User: The target is 4a-hydroxytetrahydrobiopterin dehydratase, and the binder is a 94-residue minibinder. How does the starting design sit on it?
Target sequence: MLNLLTEVNSEWVLQEDMSIQRAYSFANFAEALAFVNQAGEICETENHHADFSLRWGAATVKIWTHDVGGLTRSDFILAAKIDQL
Starting design: SNAEYIARIIRLLMQIILKLAKAAAEAEDDKKIEKYEKILQFLQKILRKLLKAESPEAKLQVIRMLRNEVKKSPDMREVFKEFGPELYEKLINQ

The two are predicted to dock like this:
Amino acid sequence: MLNLLTEVNSEWVLQEDMSIQRAYSFANFAEALAFVNQAGEICETENHHADFSLRWGAATVKIWTHDVGGLTRSDFILAAKIDQL
Amino acid sequence: SNAEYIARIIRLLMQIILKLAKAAAEAEDDKKIEKYEKILQFLQKILRKLLKAESPEAKLQVIRMLRNEVKKSPDMREVFKEFGPELYEKLINQ
């Protein structure tokens, strides 16, 4: 299976399931949780929702448009707003 | 070789998908947004078919389908020249 590490923005990575994903590192669990809460608030404001993973010192954000099984403009708008955190 | 050509096309297609999606997100003109989104969805379908195809021959057939669509669509050619000129060259300029 090819490793799909192609990016226009250096931190968001295209996945084989046609999603974009970004991994984040933090000093501890509290900082990771605070990030996920902030990103989740953006998702609610945009009415477009990511999948999150959360563990001690880390979070991953995964964005795609479920209805199309791939990427749309909305996915990149959401990613750009999350990037501003 | 065919394997190297196919791998290069896949890599370039992934790059144009990301660039086009970013351009669609940044665009303010409704007609440009609609054009970019339509082409973005088509290119993602092509990439999905390329990744699922099990033989080099099947992958080359998908690439031939992509080439033909680029040749017949002015909008597709414009997008490829702007966001993926290397891919355009490898599809059109044999």
């Amino acid at each position: 299976m090819l490793n799909l590490l192609t990016e226009v923005n250096s931190e968001w990575v295209l996945q084989e399931d046609m999603s974009i994903q970004r991994a984040y590192s933090f000093a501890n669990f509290a900082e990771a949780l605070a990030f996920v809460n902030q990103a989740g608030e953006i998702c609610e404001t945009e009415n477009h929702h990511a999948d999150f993973s959360l563990r001690w010192g880390a979070a991953t954000v995964k964005i795609w448009t479920h209805d199309v099984g791939g990427l749309t403009r909305s996915d990149f708008i959401l990613a750009a707003k999350i990037d501003q955190l | 070789s065919n394997a190297e050509y196919i791998a290069r096309i896949i890599r370039l297609l992934m790059q144009i998908i990301l660039k086009l999606a970013k351009a669609a997100a940044e665009a303010e003109d409704d007609k440009k947004i609609e054009k970019y989104e339509k082409i973005l969805q088509f290119l993602q379908k092509i990439l999905r078919k390329l990744l699922k195809a099990e033989s080099p021959e099947a992958k080359l057939q998908v690439i031939r389908m992509l080439r033909n669509e680029v040749k017949k669509s002015p909008d597709m050619r414009e997008v490829f020249k702007e966001f993926g000129p290397e891919l355009y060259e490898k599809l059109i300029n044999q």

Reply: The model can't settle on a dependable arrangement for that pair, so no starting contacts can be trusted. Structures and effects alike are computed, not measured: each effect comes from comparing how a structure prediction model rates the interfaces. The starting design is the first reference, and a variant replaces it only if it is predicted to bind better.

User: The first step is p.Ala24Leu + p.Glu54Lys. If this variant were made, would it lose grip on the target?

Reply: Ala24 is in the binder's first helix and Glu54 in a loop, with no reliable contacts known for either. No, the predicted grip tightens, so both mutations are carried forward. Leu24 now rests against the target's Arg73, and its backbone hydrogen-bonds to that residue. Lys54 has no steady contact. Leucine's larger nonpolar side chain probably offers Arg73 more surface than alanine did, but the two mutations aren't separated.

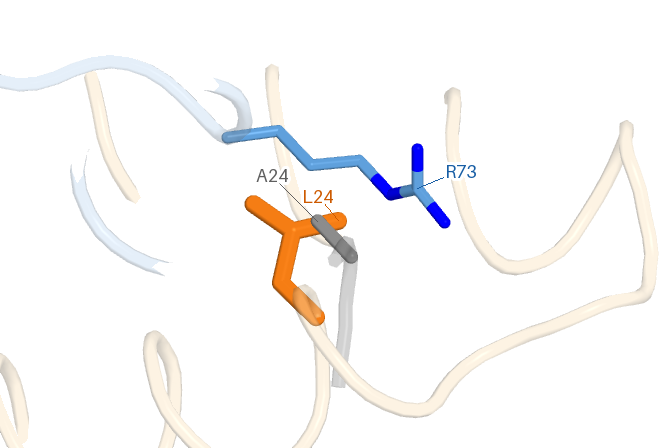
Close-up of p.Ala24Leu, with the old side chain in gray, the new one in orange and the target's Arg73 in blue. Dashes in these pictures mark polar contacts in a single prediction; the discussion ignores those that don't recur across predictions.

User: How does p.Leu24Phe + p.Glu26Asp stack up against the reference on binding?

Reply: Leu24 holds the target's Arg73 through packing and a backbone hydrogen bond. Glu26, near the end of the same helix, sits close to the target's Glu7, where like charges repel. The variant is predicted to fall behind, so the reference stays. Its pose is no longer dependable, leaving no new contacts to read. Aspartate keeps the unfavorable charge, while phenylalanine is bulkier than leucine and may not fit as well. Either could contribute.

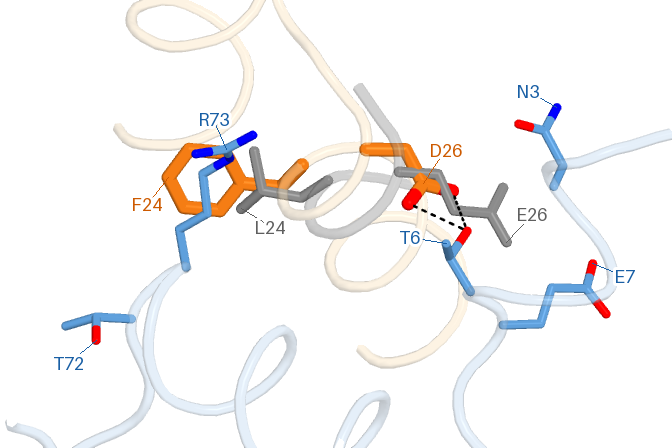
Close-up of p.Leu24Phe and p.Glu26Asp, with the target's Asn3, Thr6, Glu7, Thr72 and Arg73.

User: A basic question: what does p.Leu24Phe + p.Ala27Ser do to affinity for the target?

Reply: Leu24 has the Arg73 contacts just described, and Ala27, in the loop after the first helix, also gives the target's Arg73 a backbone hydrogen bond. The pair is predicted to reduce affinity, and the reference is kept. Again no reliable pose remains. Phe24 is common to both losing pairs, so its bulk is a reasonable suspect, though it hasn't been tested alone.

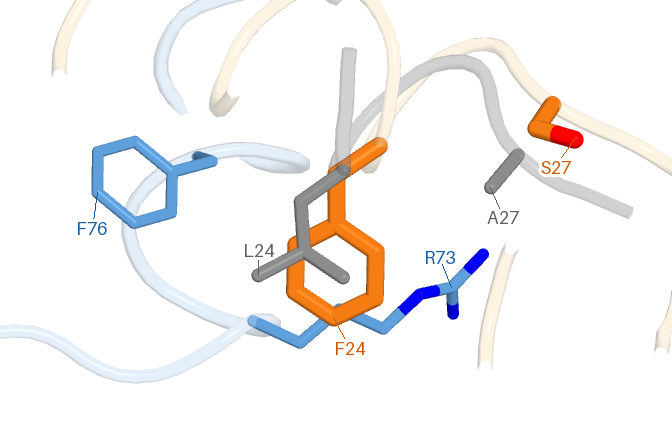
Close-up of p.Leu24Phe and p.Ala27Ser, with the target's Arg73 and Phe76.

User: Would p.Gln15Asn + p.Val62Ala lose grip on the target?

Reply: Gln15 is in the first helix and Val62 in the third, and neither touches the target steadily. No, the grip is predicted to tighten, and both mutations join the reference. Asn15 and Ala62 don't make steady contacts either, so the interface doesn't explain the gain.

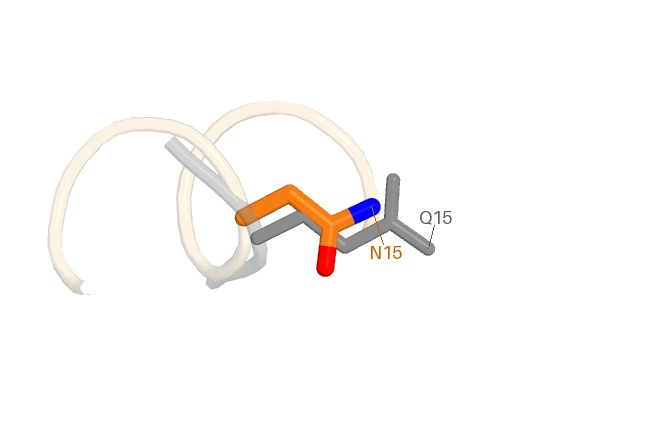
Close-up of p.Gln15Asn, with no target residue near enough to be drawn.

User: How does p.Ala25Glu + p.Glu26Thr compare with the reference?

Reply: Ala25, in the first helix, packs against the target's Phe76 and Ile77. Glu26 now has no steady contact. The variant is predicted to land far behind, and the reference stands. No dependable pose survives. A likely reason is that Glu25 puts a charge against two nonpolar residues, though Thr26 changes at the same time.

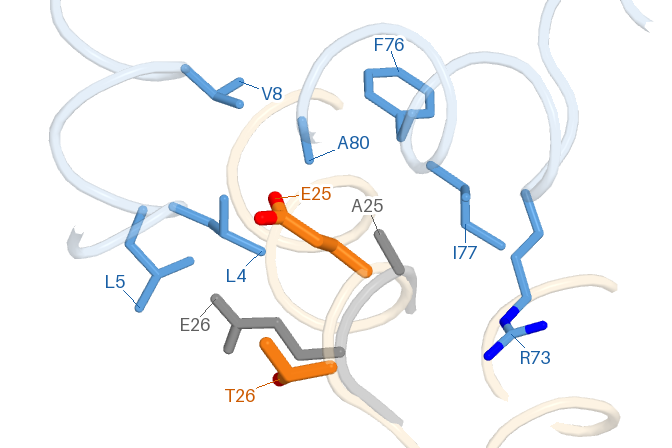
Close-up of p.Ala25Glu and p.Glu26Thr, laid onto the earlier design's pose, with the target's Leu4, Leu5, Val8, Arg73, Phe76, Ile77 and Ala80.

User: What does p.Gln41Ala + p.Leu47Ile do to affinity?

Reply: Both are in the second helix. Gln41's side chain hydrogen-bonds to the backbone of the target's Leu71, and Leu47 packs on the target's Met18. Affinity is predicted to drop, so neither mutation is kept. Ile47 still covers Met18, and the binder's Gln44 now reaches it too. But Ala41 touches nothing steadily, and Glu37 loses its hydrogen bond to the backbone of the target's Arg73. Alanine's side chain can't hydrogen-bond, which may explain part of the loss.

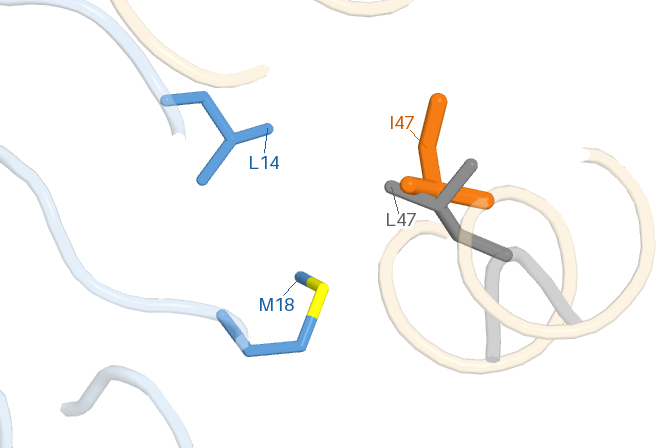
Close-up of p.Leu47Ile, with the target's Leu14 and Met18.

User: If the p.Leu18Asp + p.Lys22Thr variant were made, would its grip loosen?

Reply: These first-helix residues both meet nonpolar parts of the target: Leu18 packs on Leu14, and Lys22 lies along Val8. Yes, the predicted grip loosens greatly, and the reference is unchanged. The pose becomes unreliable. Asp18 would set a negative charge against a nonpolar leucine, a plausible cause, but the share due to Thr22 is unknown.

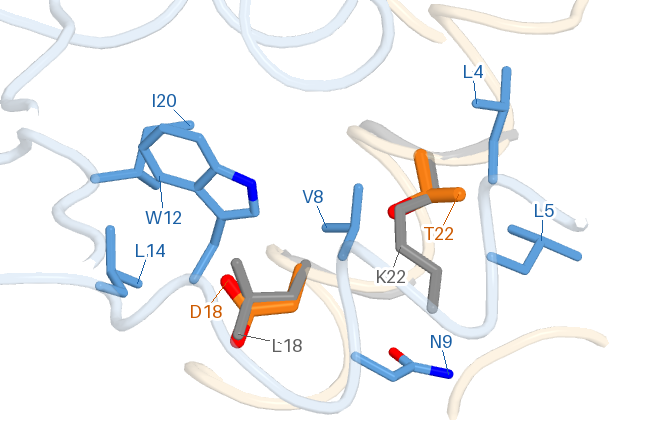
Close-up of p.Leu18Asp and p.Lys22Thr, laid onto the earlier design's pose, with the target's Leu4, Leu5, Val8, Asn9, Trp12, Leu14 and Ile20.

User: How does p.Ala25Glu + p.Leu47Asp stack up?

Reply: Ala25 packs on the target's Phe76 and Ile77, and Leu47 on its Met18. This variant is predicted to be far behind the reference, which stays. No trustworthy contacts remain. Both mutations bring a negative charge to a nonpolar contact, so either or both could be responsible.

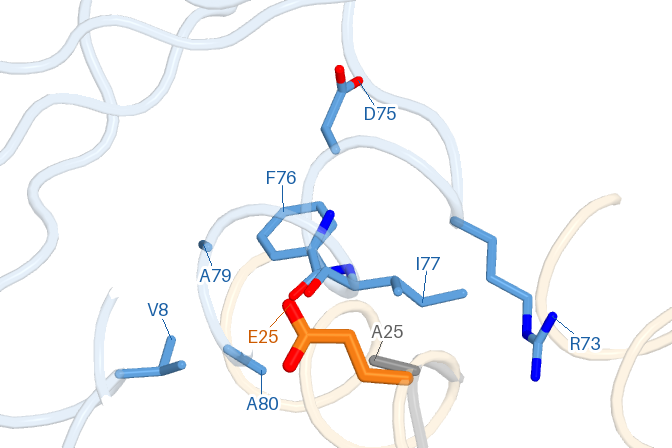
Close-up of p.Ala25Glu, laid onto the earlier design's pose, with the target's Val8, Arg73, Asp75, Phe76, Ile77, Ala79 and Ala80.

User: And p.Ile17Leu + p.Arg48Trp: does it raise or reduce affinity?

Reply: Ile17, in the first helix, packs on the target's Leu14. Arg48, in the second, packs on Met18 while its side chain hydrogen-bonds to the backbone of Gly69, both in the target. The prediction is reduced affinity, so the reference carries on. The new pose can't be relied on. Ile17Leu is a mild swap between nonpolar residues, whereas tryptophan lacks arginine's charge and much of its hydrogen-bonding capacity. That makes position 48 the likelier problem, without proving it.

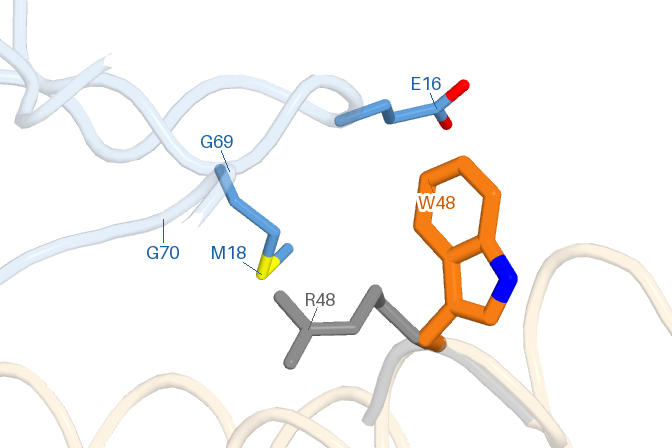
Close-up of p.Arg48Trp, with the target's Glu16, Met18, Gly69 and Gly70.

User: Would p.Leu24Val + p.Leu51Ile cost the design its grip?

Reply: Leu24 packs on and hydrogen-bonds to the target's Arg73, and Leu51, late in the second helix, lies against the target's Glu16. Yes, a large loss of grip is predicted, and both leucines stay. No dependable pose is left. Valine is smaller than leucine and may cover Arg73 less well, but the effect of Ile51 can't be separated out.

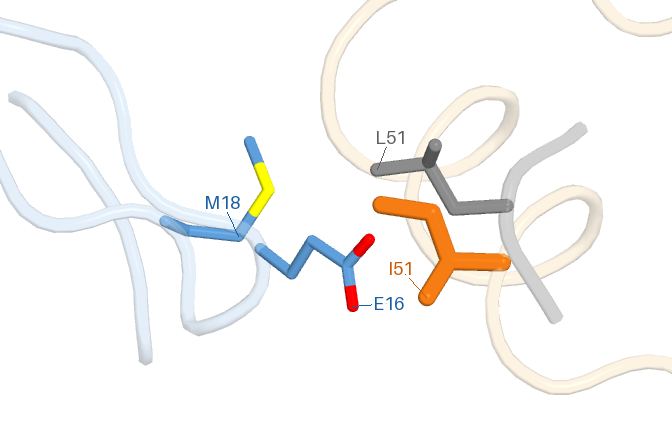
Close-up of p.Leu51Ile, with the target's Glu16 and Met18.

User: How does p.Met14Ala, on its own, compare with the reference?

Reply: Met14 is in the first helix and packs on the target's Leu14. The variant is predicted to be ahead, so Ala14 is carried forward. Ala14 now packs on the target's Leu4, and the binder's Leu18 gains contact with Phe76, while Ile17 lets go of the target's Leu14. As the only mutation, it gets the credit. The smaller side chain perhaps lets the helix settle differently.

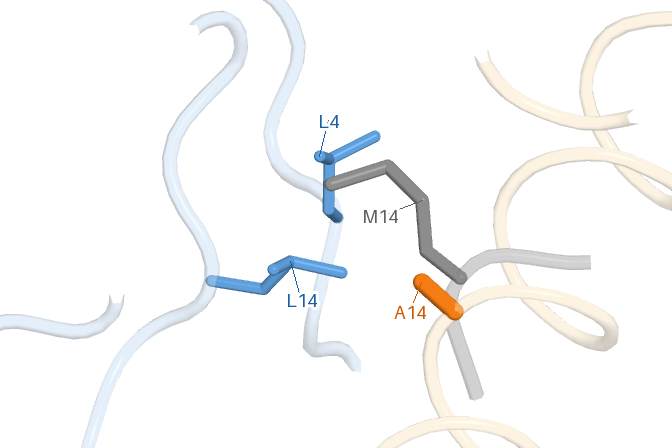
Close-up of p.Met14Ala, with the target's Leu4 and Leu14.

User: What does p.Gln41Leu alone do to affinity?

Reply: Gln41 still hydrogen-bonds through its side chain to the backbone of the target's Leu71. Leucine there is predicted to reduce affinity, so Gln41 stays. Leu41 only grazes the target's Leu71, and Glu37 again loses its bond to Arg73's backbone. Like alanine, leucine has no polar group to replace glutamine's hydrogen bond, and here no second mutation clouds the result.

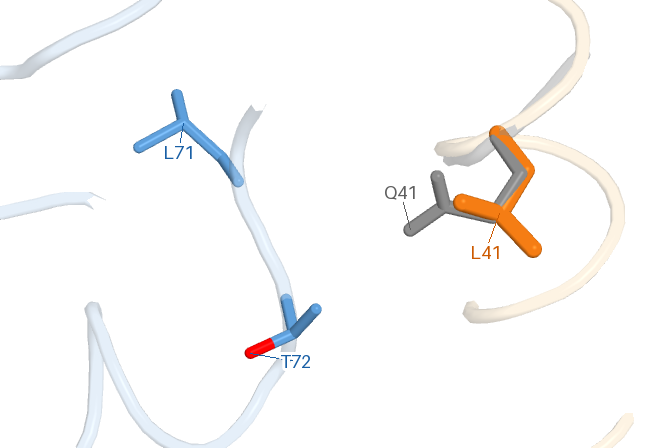
Close-up of p.Gln41Leu, with the target's Leu71 and Thr72.

User: Would p.Lys19Arg + p.Ala21Gly loosen the grip?

Reply: Both are in the first helix. Lys19 makes only slight contact with the target's Val8, and Ala21 packs on its Phe76. No, the grip is predicted to tighten by a large margin, and both mutations enter the reference. Arg19 has no steady contact and Gly21 just brushes Phe76. Around them, the binder's Ala14 and Ile17 now pack on the target's Leu14, and Leu40 reaches Phe76, though Leu18 leaves Phe76. Glycine's small size may make room for this, but the pair can't be split.

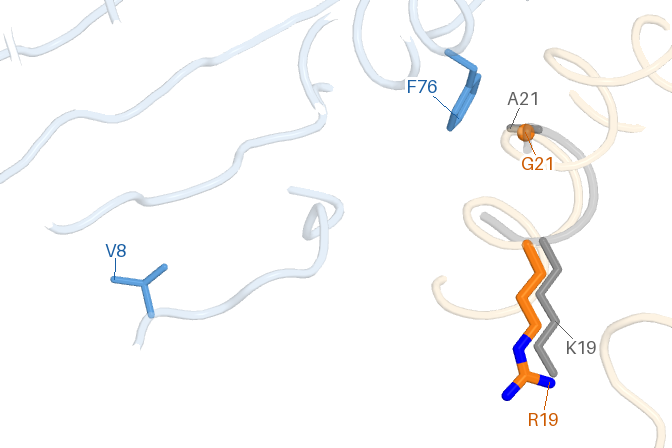
Close-up of p.Lys19Arg and p.Ala21Gly, with the target's Val8 and Phe76.

User: Where does p.Ala14Leu + p.Arg48His stand against the reference?

Reply: The binder's Ala14 packs on the target's Leu14. Arg48 packs on Met18 and hydrogen-bonds to Gly69's backbone. The variant is predicted to be behind, so neither mutation is kept. The new Leu14 still packs on the target's own Leu14, but His48 has no steady contact. Histidine is shorter than arginine and may not reach as far. The larger residue at 14 could matter as well.

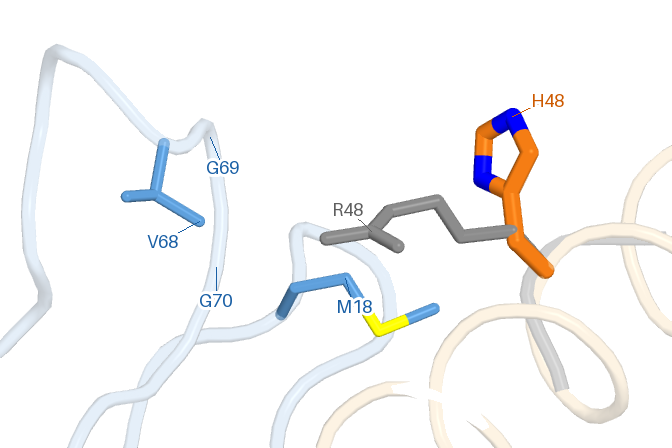
Close-up of p.Arg48His, with the target's Met18, Val68, Gly69 and Gly70.

User: What happens to affinity with p.Glu37Leu + p.Gln44Asp?

Reply: Both are in the second helix. Glu37's side chain hydrogen-bonds to the backbone of the target's Arg73. Gln44 packs on Met18 and Leu71 and hydrogen-bonds to Leu71's backbone. A large reduction is predicted, and the reference holds. Leu37 has no steady contact. Asp44 keeps Met18 and the hydrogen bond, but not its packing on Leu71. Nearby, Leu40 loses Thr72 and Gln41 loses its bond to Leu71. Leucine can't replace glutamate's hydrogen bond, and aspartate is shorter than glutamine, so both changes may hurt.

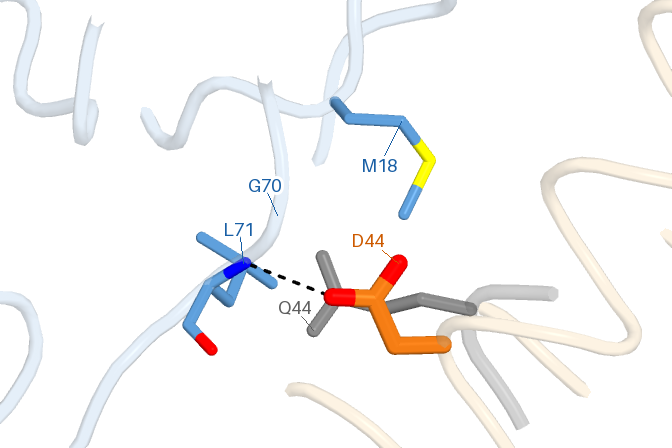
Close-up of p.Gln44Asp, with the target's Met18, Gly70 and Leu71.

User: If p.Ile33Gln + p.Leu40Gly were made, would the design hold on less well?

Reply: Ile33, early in the second helix, packs on the target's Arg73, and Leu40, farther along, packs on Thr72 and Phe76. Yes, a weaker grip is predicted, so the reference remains. Gln33 still packs on Arg73, while Gly40 touches nothing steadily. Glycine has no side chain to cover Phe76, which probably accounts for at least part of the loss.

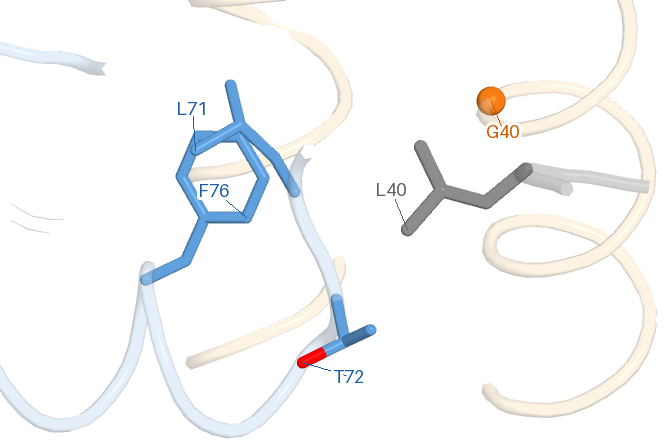
Close-up of p.Leu40Gly, with the target's Leu71, Thr72 and Phe76.

User: How does p.Leu18Asn + p.Leu24Trp measure up?

Reply: In the first helix, Leu18 packs on the target's Leu14, and Leu24 packs on and hydrogen-bonds to Arg73. The variant is predicted to be far behind, so it is dropped. Yet contacts are gained: Asn18 hydrogen-bonds to Trp12's backbone, Trp24 keeps its Arg73 contacts and adds Thr72 and Phe76, and Ala25 forms a backbone hydrogen bond to Arg73. Against that, the binder's Ala14 leaves the target's Leu14, Glu37 loses Arg73 and Leu40 loses Thr72. Polar Asn18 is a poorer match for the target's Leu14, which may outweigh the gains.

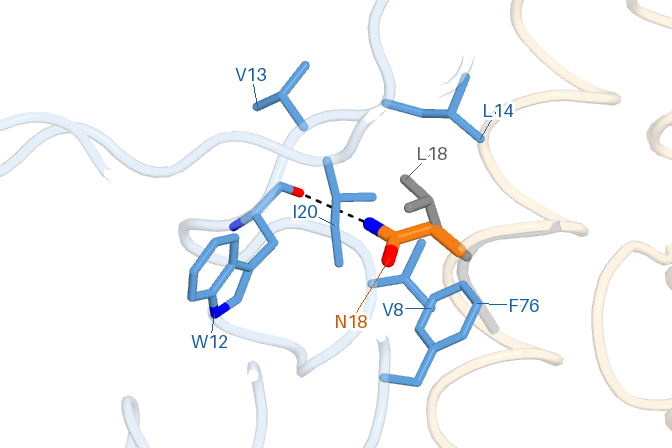
Close-up of p.Leu18Asn, with the target's Trp12, Val8, Val13, Leu14, Ile20 and Phe76.

User: Which design comes out best overall?

Reply: The one reached with p.Lys19Arg + p.Ala21Gly, which also carries Leu24, Lys54, Asn15, Ala62 and Ala14. It is predicted to bind far better than the starting design, with a confidently modelled interface.
Final design: SNAEYIARIIRLLANIILRLGKALAEAEDDKKIEKYEKILQFLQKILRKLLKAKSPEAKLQAIRMLRNEVKKSPDMREVFKEFGPELYEKLINQ

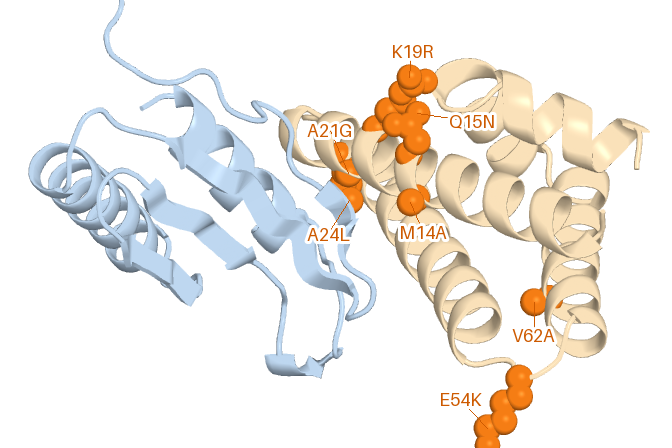
The whole final complex, with the target in pale blue, the binder in pale orange and the side chains that differ from the start as orange spheres.

User: So what does this target want from a binder?

Reply: The predictions favor two helices with different jobs. The first supplies a mostly nonpolar face: Ile17 and Leu18 against the target's Leu14, and Ala25 against Phe76 and Ile77. Position 14 favors a small residue, since alanine beats methionine in a clean test. Position 24 favors leucine: alanine, phenylalanine, valine and tryptophan all appear in the weaker design of their comparison, though always alongside another mutation.

The second helix mixes nonpolar and polar side chains. Leu40 covers Thr72 and Phe76, Leu47 covers Met18, and Leu51 lies against Glu16. Between them, Glu37, Gln41, Gln44 and Arg48 hydrogen-bond to the target's backbone from Arg73 back to Gly69. These positions need side chains that can reach and hydrogen-bond. The evidence is firmest at 41, where leucine alone weakens the prediction.

What to avoid is acidic residues at 18, 25 and 47, where each variant carrying one falls far behind, though never as a single mutation. Adding contacts isn't enough either, as Trp24 shows. And some gains, such as the one with Asn15 and Ala62, have no explanation in the contacts, so they are better treated as observations than as rules.